Changing a minibinder against a MarR family regulator

A phenylalanine sits amid the site on this target, a MarR family transcriptional regulator from Pseudomonadota, with greasy side chains on one side and charged ones on the other. All structures and outcomes here were computed, and none was confirmed by experiment.

Target sequence: MSQVAIPRSARIDSSKLTKSRSKQALRLWLRLFSCQSMIEDIIRVRLRDDHGITLPQFDVLAELDNADEPLTMSELSQHLVVSNGNITGVIDRLEREKFLKRVRSDQDRRVQYIQLTDSGQERFKAIAAEHETWVADLFSALDRDEVDQMINTLKKTKESIQGKSNKT

Starting binder, 78 residues: SNEELFAELRAILLQLREFPKRLADSEKAGEPKSKKLYEKAEKLFYKTLDFLENADEDEDVEEAKKYIKQAKEVMAEE

In silico complex, binder last:
Amino acid sequence: MSQVAIPRSARIDSSKLTKSRSKQALRLWLRLFSCQSMIEDIIRVRLRDDHGITLPQFDVLAELDNADEPLTMSELSQHLVVSNGNITGVIDRLEREKFLKRVRSDQDRRVQYIQLTDSGQERFKAIAAEHETWVADLFSALDRDEVDQMINTLKKTKESIQGKSNKT
Amino acid sequence: SNEELFAELRAILLQLREFPKRLADSEKAGEPKSKKLYEKAEKLFYKTLDFLENADEDEDVEEAKKYIKQAKEVMAEE
């Protein structure tokens, strides 16, 4: 039957690995940063090589496809500002390629809406199917329970972070 | 102190991650020099990150100083 004893390597220097809670938190942060950076860079290369688009272009297409209604420039910029510093240039490029269009509001001519064209929607749907496959492959070493557990832990992490920024 | 040095390197790591985005958004993004600098910065970012994930703050002081210097040099090439 089983070996219930903890392996020597698992017990050695546990105090060093958890020297303080603050060092442990720093290590967690670096791991999250590493994983996100690696995922982002792999997706960026694949989008460029297979479809000739940049990651910010893909993000704009995805956000517009997900929207139930056309988005204002302000709304789109707010949704993407964390991931893209030059949203206007990205939108201009996609408009030149006929994947999106700008439409002025009849009710307030200062407001511009942005929406996918039919060509943009077709382009996004083709890329999105492959993108989902790439993301699934990147996590294929984790089983379903491990993925679910990580999702739940990340939900708690988001709540903890939001509690610190919502100082009411 | 060693803790201050490593905190500086972690702050530089964040700058080194954002540096390629600035290159990609510049009017010179398509130029060979900008593409080469982008690749250099990206490579250094991952080397620095791997170092920090595995570093011993008491024993790896000189290597940490090297990464700080290299990152500053790369970002100054802009």
């Amino acid at each position: 039957m089983s070996q219930v004893a903890i392996p020597r390597s698992a017990r050695i220097d546990s105090s060093k690995l958890t020297k303080s809670r603050s060092k442990q938190a720093l290590r967690l942060w670096l791991r999250l940063f590493s994983c996100q950076s690696m995922i982002e860079d792999i997706i960026r290369v694949r989008l460029r090589d297979d479809h000739g688009i940049t990651l910010p272009q893909f993000d704009v297409l995805a956000e517009l496809d997900n929207a139930d209604e056309p988005l204002t420039m302000s709304e789109l910029s707010q949704h993407l500002v964390v991931s893209n510093g030059n949203i206007t240039g990205v939108i201009d490029r996609l408009e030149r390629e006929k994947f999106l269009k700008r439409v002025r509001s009849d009710q307030d001519r200062r407001v511009q809406y942005i929406q996918l064209t039919d060509s943009g929607q077709e382009r996004f749907k083709a890329i999105a199917a492959e993108h989902e496959t790439w993301v699934a492959d990147l996590f294929s070493a984790l089983d379903r329970d491990e993925v679910d557990q990580m999702i739940n832990t990340l939900k708690k992490t988001k709540e903890s972070i939001q509690g610190k920024s919502n100082k009411t | 102190s060693n803790e201050e040095l490593f905190a500086e390197l972690r702050a530089i790591l964040l700058q080194l991650r954002e540096f390629p985005k600035r290159l990609a958004d510049s009017e010179k993004a398509g130029e060979p020099k900008s593409k080469k600098l982008y690749e250099k910065a990206e490579k250094l970012f991952y080397k620095t990150l791997d170092f920090l994930e595995n570093a011993d703050e008491d024993e790896d002081v000189e290597e940490a100083k090297k990464y700080i210097k290299q990152a500053k040099e790369v970002m100054a090439e802009e």

The binder laid its first two helices against that phenylalanine, the target's Phe33. Each mutant was made from the incumbent, the best design so far, and compared with it. Changed residues always belong to the binder, and the partners they touched belong to the target.

The first mutant had aspartate in place of Tyr38, which grazed Arg44, and tyrosine in place of Phe45, which rested on Phe33 and Ser37. The predicted verdict was destabilizing for binding. Tyr45 added a hydrogen bond to Ser37, but Asp38 found no partner. The binder's Arg17 left Phe33 and its Tyr46 lost a backbone bond to Met38, perhaps outweighing the gain.

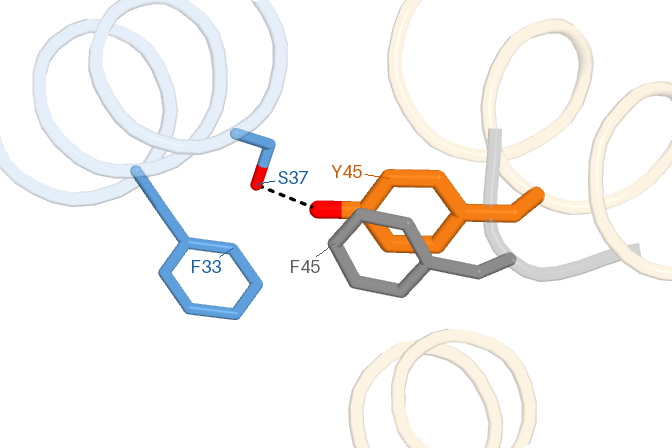
Tyrosine in place of Phe45 beside Phe33 and Ser37, with the old side chain gray, the new one orange and target residues blue. Each close-up shows one of several predicted models, with close polar atoms joined by dashes; the text follows the consensus of the predictions, so the two can differ.

Next came asparagine in place of Glu42, which lay near the like-charged Asp41, and isoleucine in place of Glu53, which salt-bridged Arg31. This mutant was a keeper, predicted to bind far better, and became the incumbent. Asn42 hydrogen-bonded to Asp41, while Ile53 lay against Leu30 and Arg31. Trading repulsion for a hydrogen bond plausibly helped, though the changes were not tested separately.

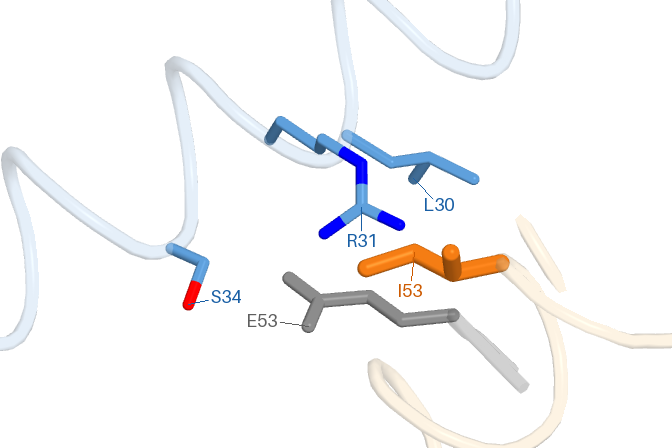
Isoleucine in place of Glu53, with the target's Leu30, Arg31 and Ser34.

Glutamate in place of Ile53, which touched Leu30 and Arg31, came with lysine in place of Gln15 and glutamate in place of Lys65, both away from the target. Benchmarked against the incumbent, the mutant ranked about equally for predicted binding and was set aside. Glu53 regained its salt bridge, touched Leu30 and bonded through its backbone to Arg27. This hinted that the earlier gain owed more to Asn42.

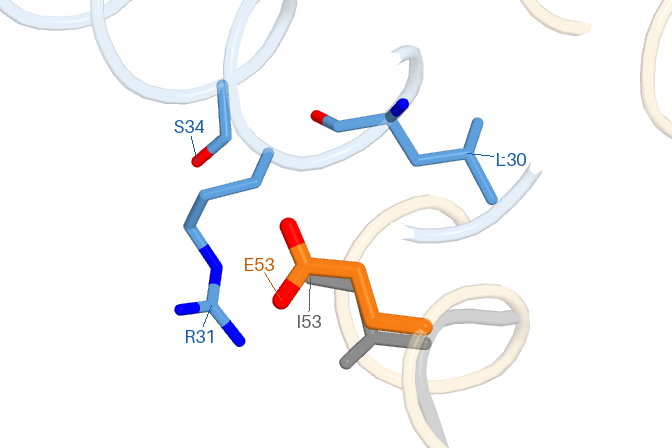
Glutamate in place of Ile53, with the target's Leu30, Arg31 and Ser34.

Another mutant had glutamate in place of Ala29 and arginine in place of Tyr38, residues that only brushed Arg48 and Asp41 respectively. The changes were computed to be strongly destabilizing for binding. Glu29 paired with Arg48, but Arg38 held nothing. The binder's Asp25 lost Arg44 and Pro56, and its Arg17 lost a bond to Ser37, so one new salt bridge apparently could not offset the disturbance.

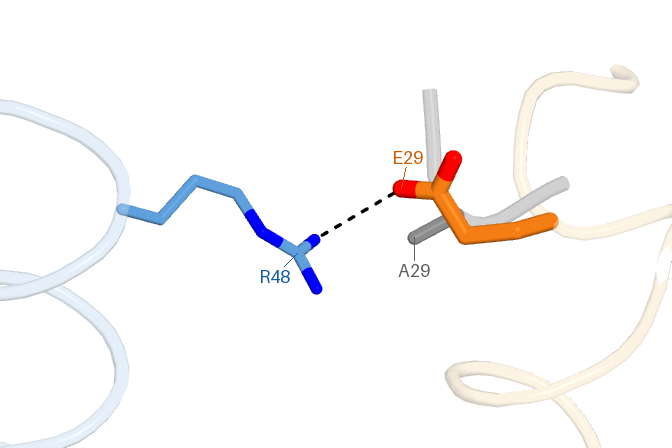
Glutamate in place of Ala29, with the target's Arg48.

Asparagine in place of Arg17 accompanied asparagine in place of Leu49. Arg17 had lain on Phe33, hydrogen-bonded to Ser37 and salt-bridged Glu40 and Asp41, while Leu49 had touched Leu30 and Ser34. The mutant was dropped, predicted to bind far worse. Asn17 kept Phe33 and Ser37 but reached neither acid, and Asn49 bonded only to the backbone of Leu30. Short, neutral amides probably supplied neither the charge nor the greasy surface needed.

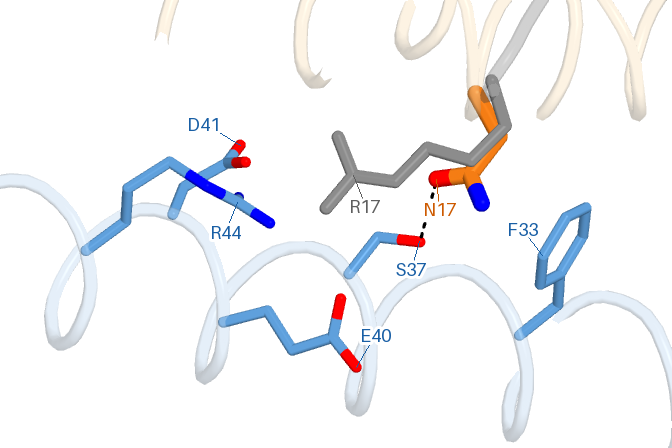
Asparagine in place of Arg17, with the target's Phe33, Ser37, Glu40, Asp41 and Arg44.

Alanine in place of Leu14, which covered Trp29 and Phe33, was tried with lysine in place of Arg17, the partner of Ser37 and both acids. The mutant ranked far below the incumbent for predicted binding. It had no reliable placement on the target, so no contacts could explain the loss.

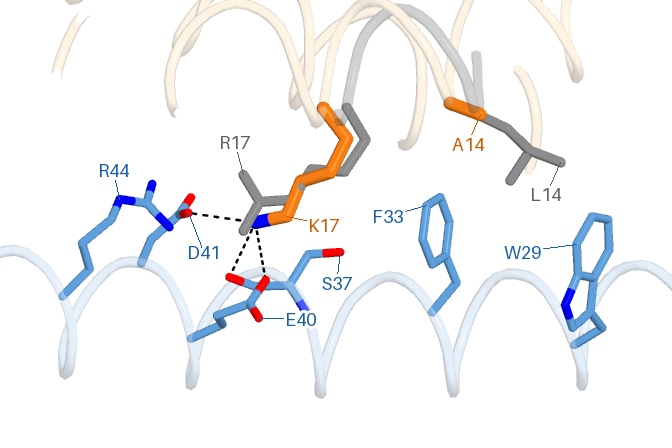
Lysine in place of Arg17 and alanine in place of Leu14, with the target's Trp29, Phe33, Ser37, Glu40 and Asp41.

Then came valine in place of Lys21, which paired with Glu40 but sat near the positive Arg44, and glutamate in place of Asn54, which had no lasting contact. The predicted verdict was stabilizing, and this mutant became the incumbent. Val21 leaned on Arg44, and Glu54 salt-bridged Arg27 and Arg31. Relieved repulsion, new charge pairing or both could have been responsible.

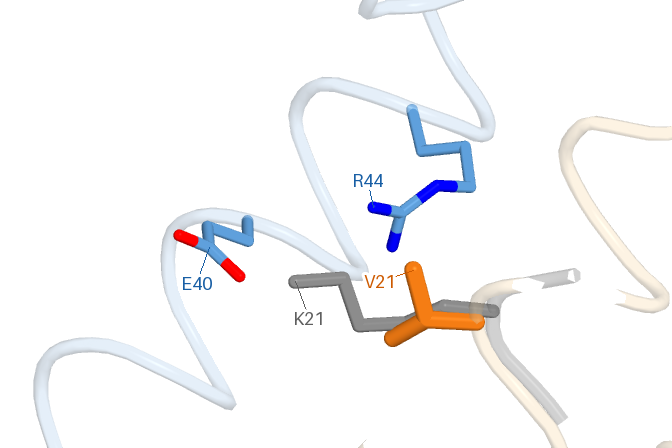
Valine in place of Lys21, with the target's Glu40 and Arg44.

Isoleucine in place of Leu49, now against Leu30, Phe33 and Ser34, was paired with leucine in place of Lys72, off the interface. The prediction was no real gain or loss, so the incumbent stayed. Ile49 kept all three partners, as might be expected of a similar hydrophobic residue, although the binder's Leu14 lost Trp29 and its Glu54 lost Arg27.

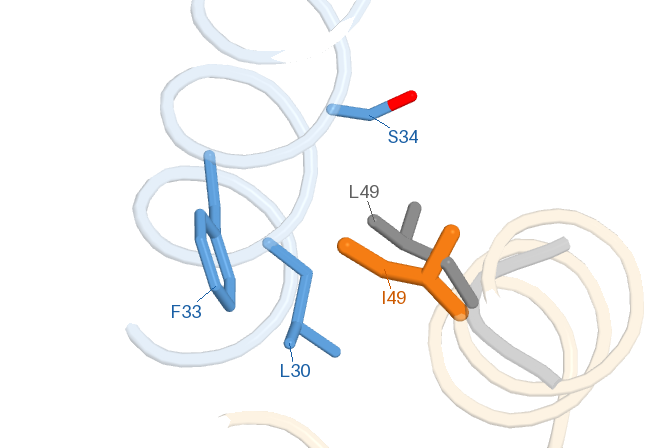
Isoleucine in place of Leu49, with the target's Leu30, Phe33 and Ser34.

A further mutant had histidine in place of Leu49, from that same patch, methionine in place of Leu52, which skimmed Leu30, and tyrosine in place of Glu54, which paired with Arg27 and Arg31. Against the incumbent, its predicted binding ranked far lower. Its position on the target was uncertain, leaving the cause open, though histidine may have suited the greasy patch poorly.

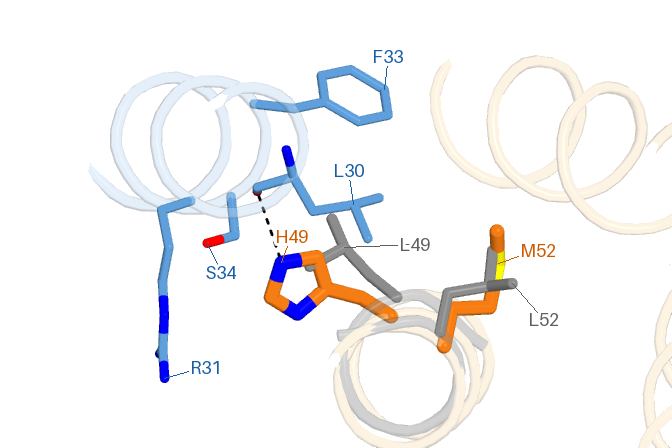
Histidine in place of Leu49 and methionine in place of Leu52, with the target's Leu30, Arg31, Phe33 and Ser34.

Tyrosine in place of Arg17, which bridged Glu40 and Asp41, came with aspartate in place of Glu54, which bridged Arg27 and Arg31. The computed verdict was strongly destabilizing. No dependable arrangement emerged, but tyrosine's lack of positive charge was one possible cause.

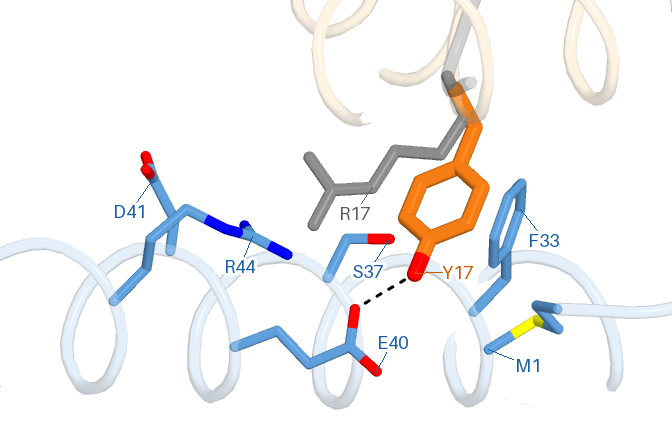
Tyrosine in place of Arg17, with the target's Phe33, Ser37, Glu40, Asp41 and Arg44.

The next mutant combined aspartate in place of Glu3, which touched nothing steadily, lysine in place of Arg17, bound to Ser37 and the acids, and isoleucine in place of Asn42, which bonded to Asp41. It was dropped, with far weaker binding expected. Lys17 kept both salt bridges but made no hydrogen bonds to Ser37, and Ile42 scarcely reached Asp41. Either loss could have mattered.

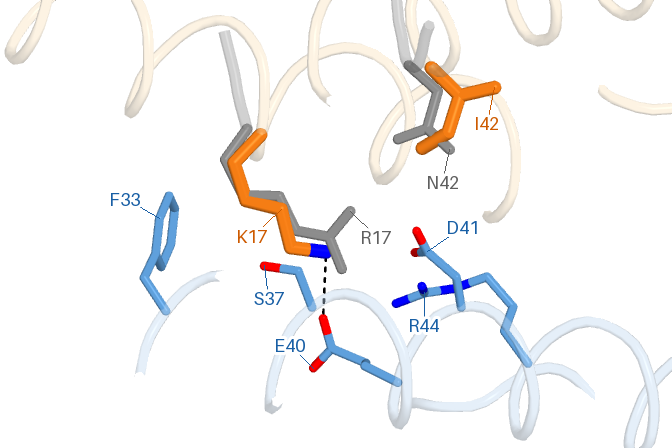
Lysine in place of Arg17 and isoleucine in place of Asn42, with the target's Phe33, Ser37, Glu40 and Asp41.

Aspartate in place of Glu3 and lysine in place of Arg17 were then tried without the third change. This mutant also ranked far below the incumbent for predicted binding. Lys17 lost Glu40 and the bonds to Ser37, while the binder's Asn42 lost Asp41 and its Glu54 lost Arg27. Since Asp3 made no contact, lysine was the likelier cause: its single amino group cannot bond in as many directions as arginine's guanidinium.

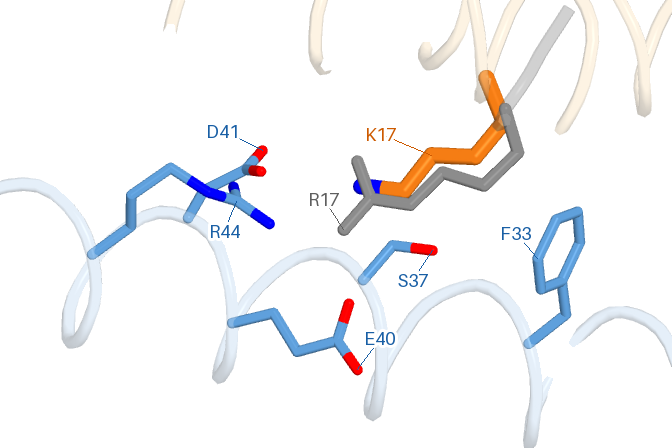
Lysine in place of Arg17, with the target's Phe33, Ser37, Glu40, Asp41 and Arg44.

Tyrosine in place of the noncontacting Glu3 accompanied glutamate in place of Tyr46, which lay over and hydrogen-bonded to Ser37, Met38 and Asp41. The changes were predicted to destabilize binding greatly. Glu46 lost those contacts and put a negative charge beside Asp41, a likely double penalty. Tyr3 stayed clear of the target.

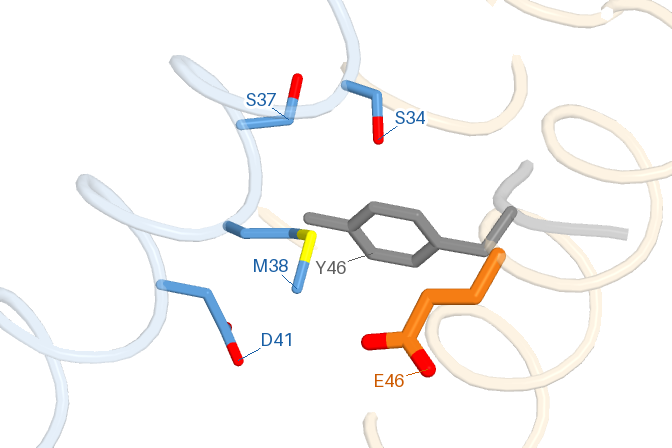
Glutamate in place of Tyr46, with the target's Ser34, Ser37, Met38 and Asp41.

Valine in place of Leu14, which touched Trp29 and Phe33, was combined with the earlier isoleucine in place of Leu49 and leucine in place of Lys72. This was a keeper, predicted to bind better, and all three changes entered the incumbent. Val14 touched only Trp29, Ile49 held Leu30, Phe33 and Ser34, and the binder's Arg10 gained contact with Trp29. Because the other two changes had been neutral together, valine appeared responsible, perhaps by making room for Arg10.

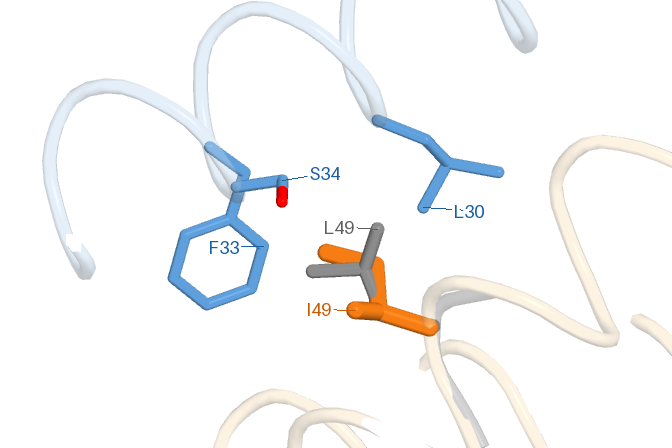
Isoleucine in place of Leu49, with the target's Leu30, Phe33 and Ser34.

Tyrosine in place of Glu18, which had no steady partner, came with phenylalanine in place of Tyr46, bonded to Ser37, Met38 and Asp41, and phenylalanine in place of Ile53, against Leu30 and Arg31. Benchmarked against the incumbent, the mutant ranked far lower for predicted binding. Phe46 still covered Ser37 and Met38 but, lacking a hydroxyl, made no hydrogen bonds. Phe53 traded Leu30 for Arg27, and the binder's Glu54 lost Arg31. The missing polar contacts probably outweighed the new packing.

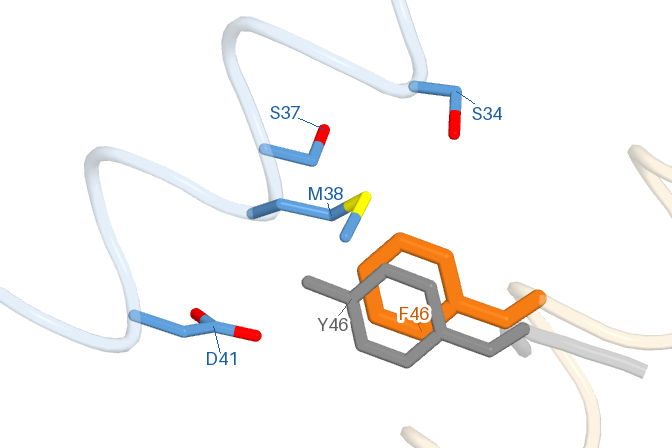
Phenylalanine in place of Tyr46, with the target's Ser34, Ser37, Met38 and Asp41.

The best design carried Val14, Val21, Asn42, Ile49, Ile53, Glu54 and Leu72. It was predicted to bind far better than the start, with a confidently modelled interface.

Final binder: SNEELFAELRAILVQLREFPVRLADSEKAGEPKSKKLYEKANKLFYKTIDFLIEADEDEDVEEAKKYIKQALEVMAEE

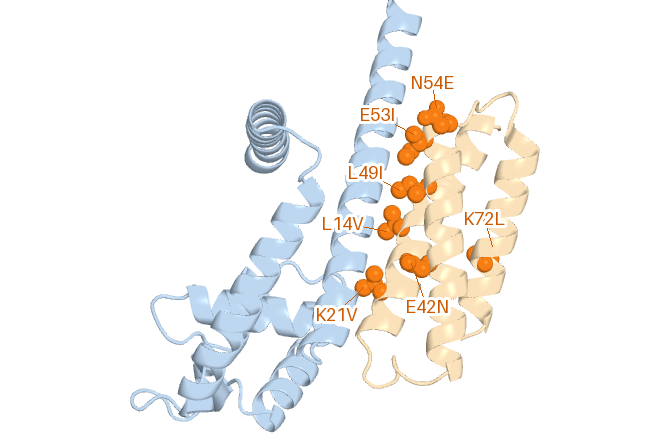
The final complex, with the target pale blue, the binder pale orange and side chains that differ from the start as orange spheres.

The predictions favored a hydrophobic core, with binder Leu13, Val14, Phe45 and Ile49 covering the target's Trp29, Leu30 and Phe33. Beside it they favored arginine at binder position 17, tyrosine at 46 and asparagine at 42, meeting the target's Ser37, Glu40 and Asp41. Position 53 tolerated isoleucine or glutamate, and the neutral Val21 suited the target's Arg44. Around the rim, binder acids met target bases: Asp25 with Arg44, Glu27 with Arg93 and Arg96, Glu54 with Arg31, and Glu57 with Lys23. Although changes always came in groups, the predictions argued against replacing binder Arg17 or Tyr46, even conservatively, against polar residues at 49 or charged ones at 38, and against acids facing the target's Asp41.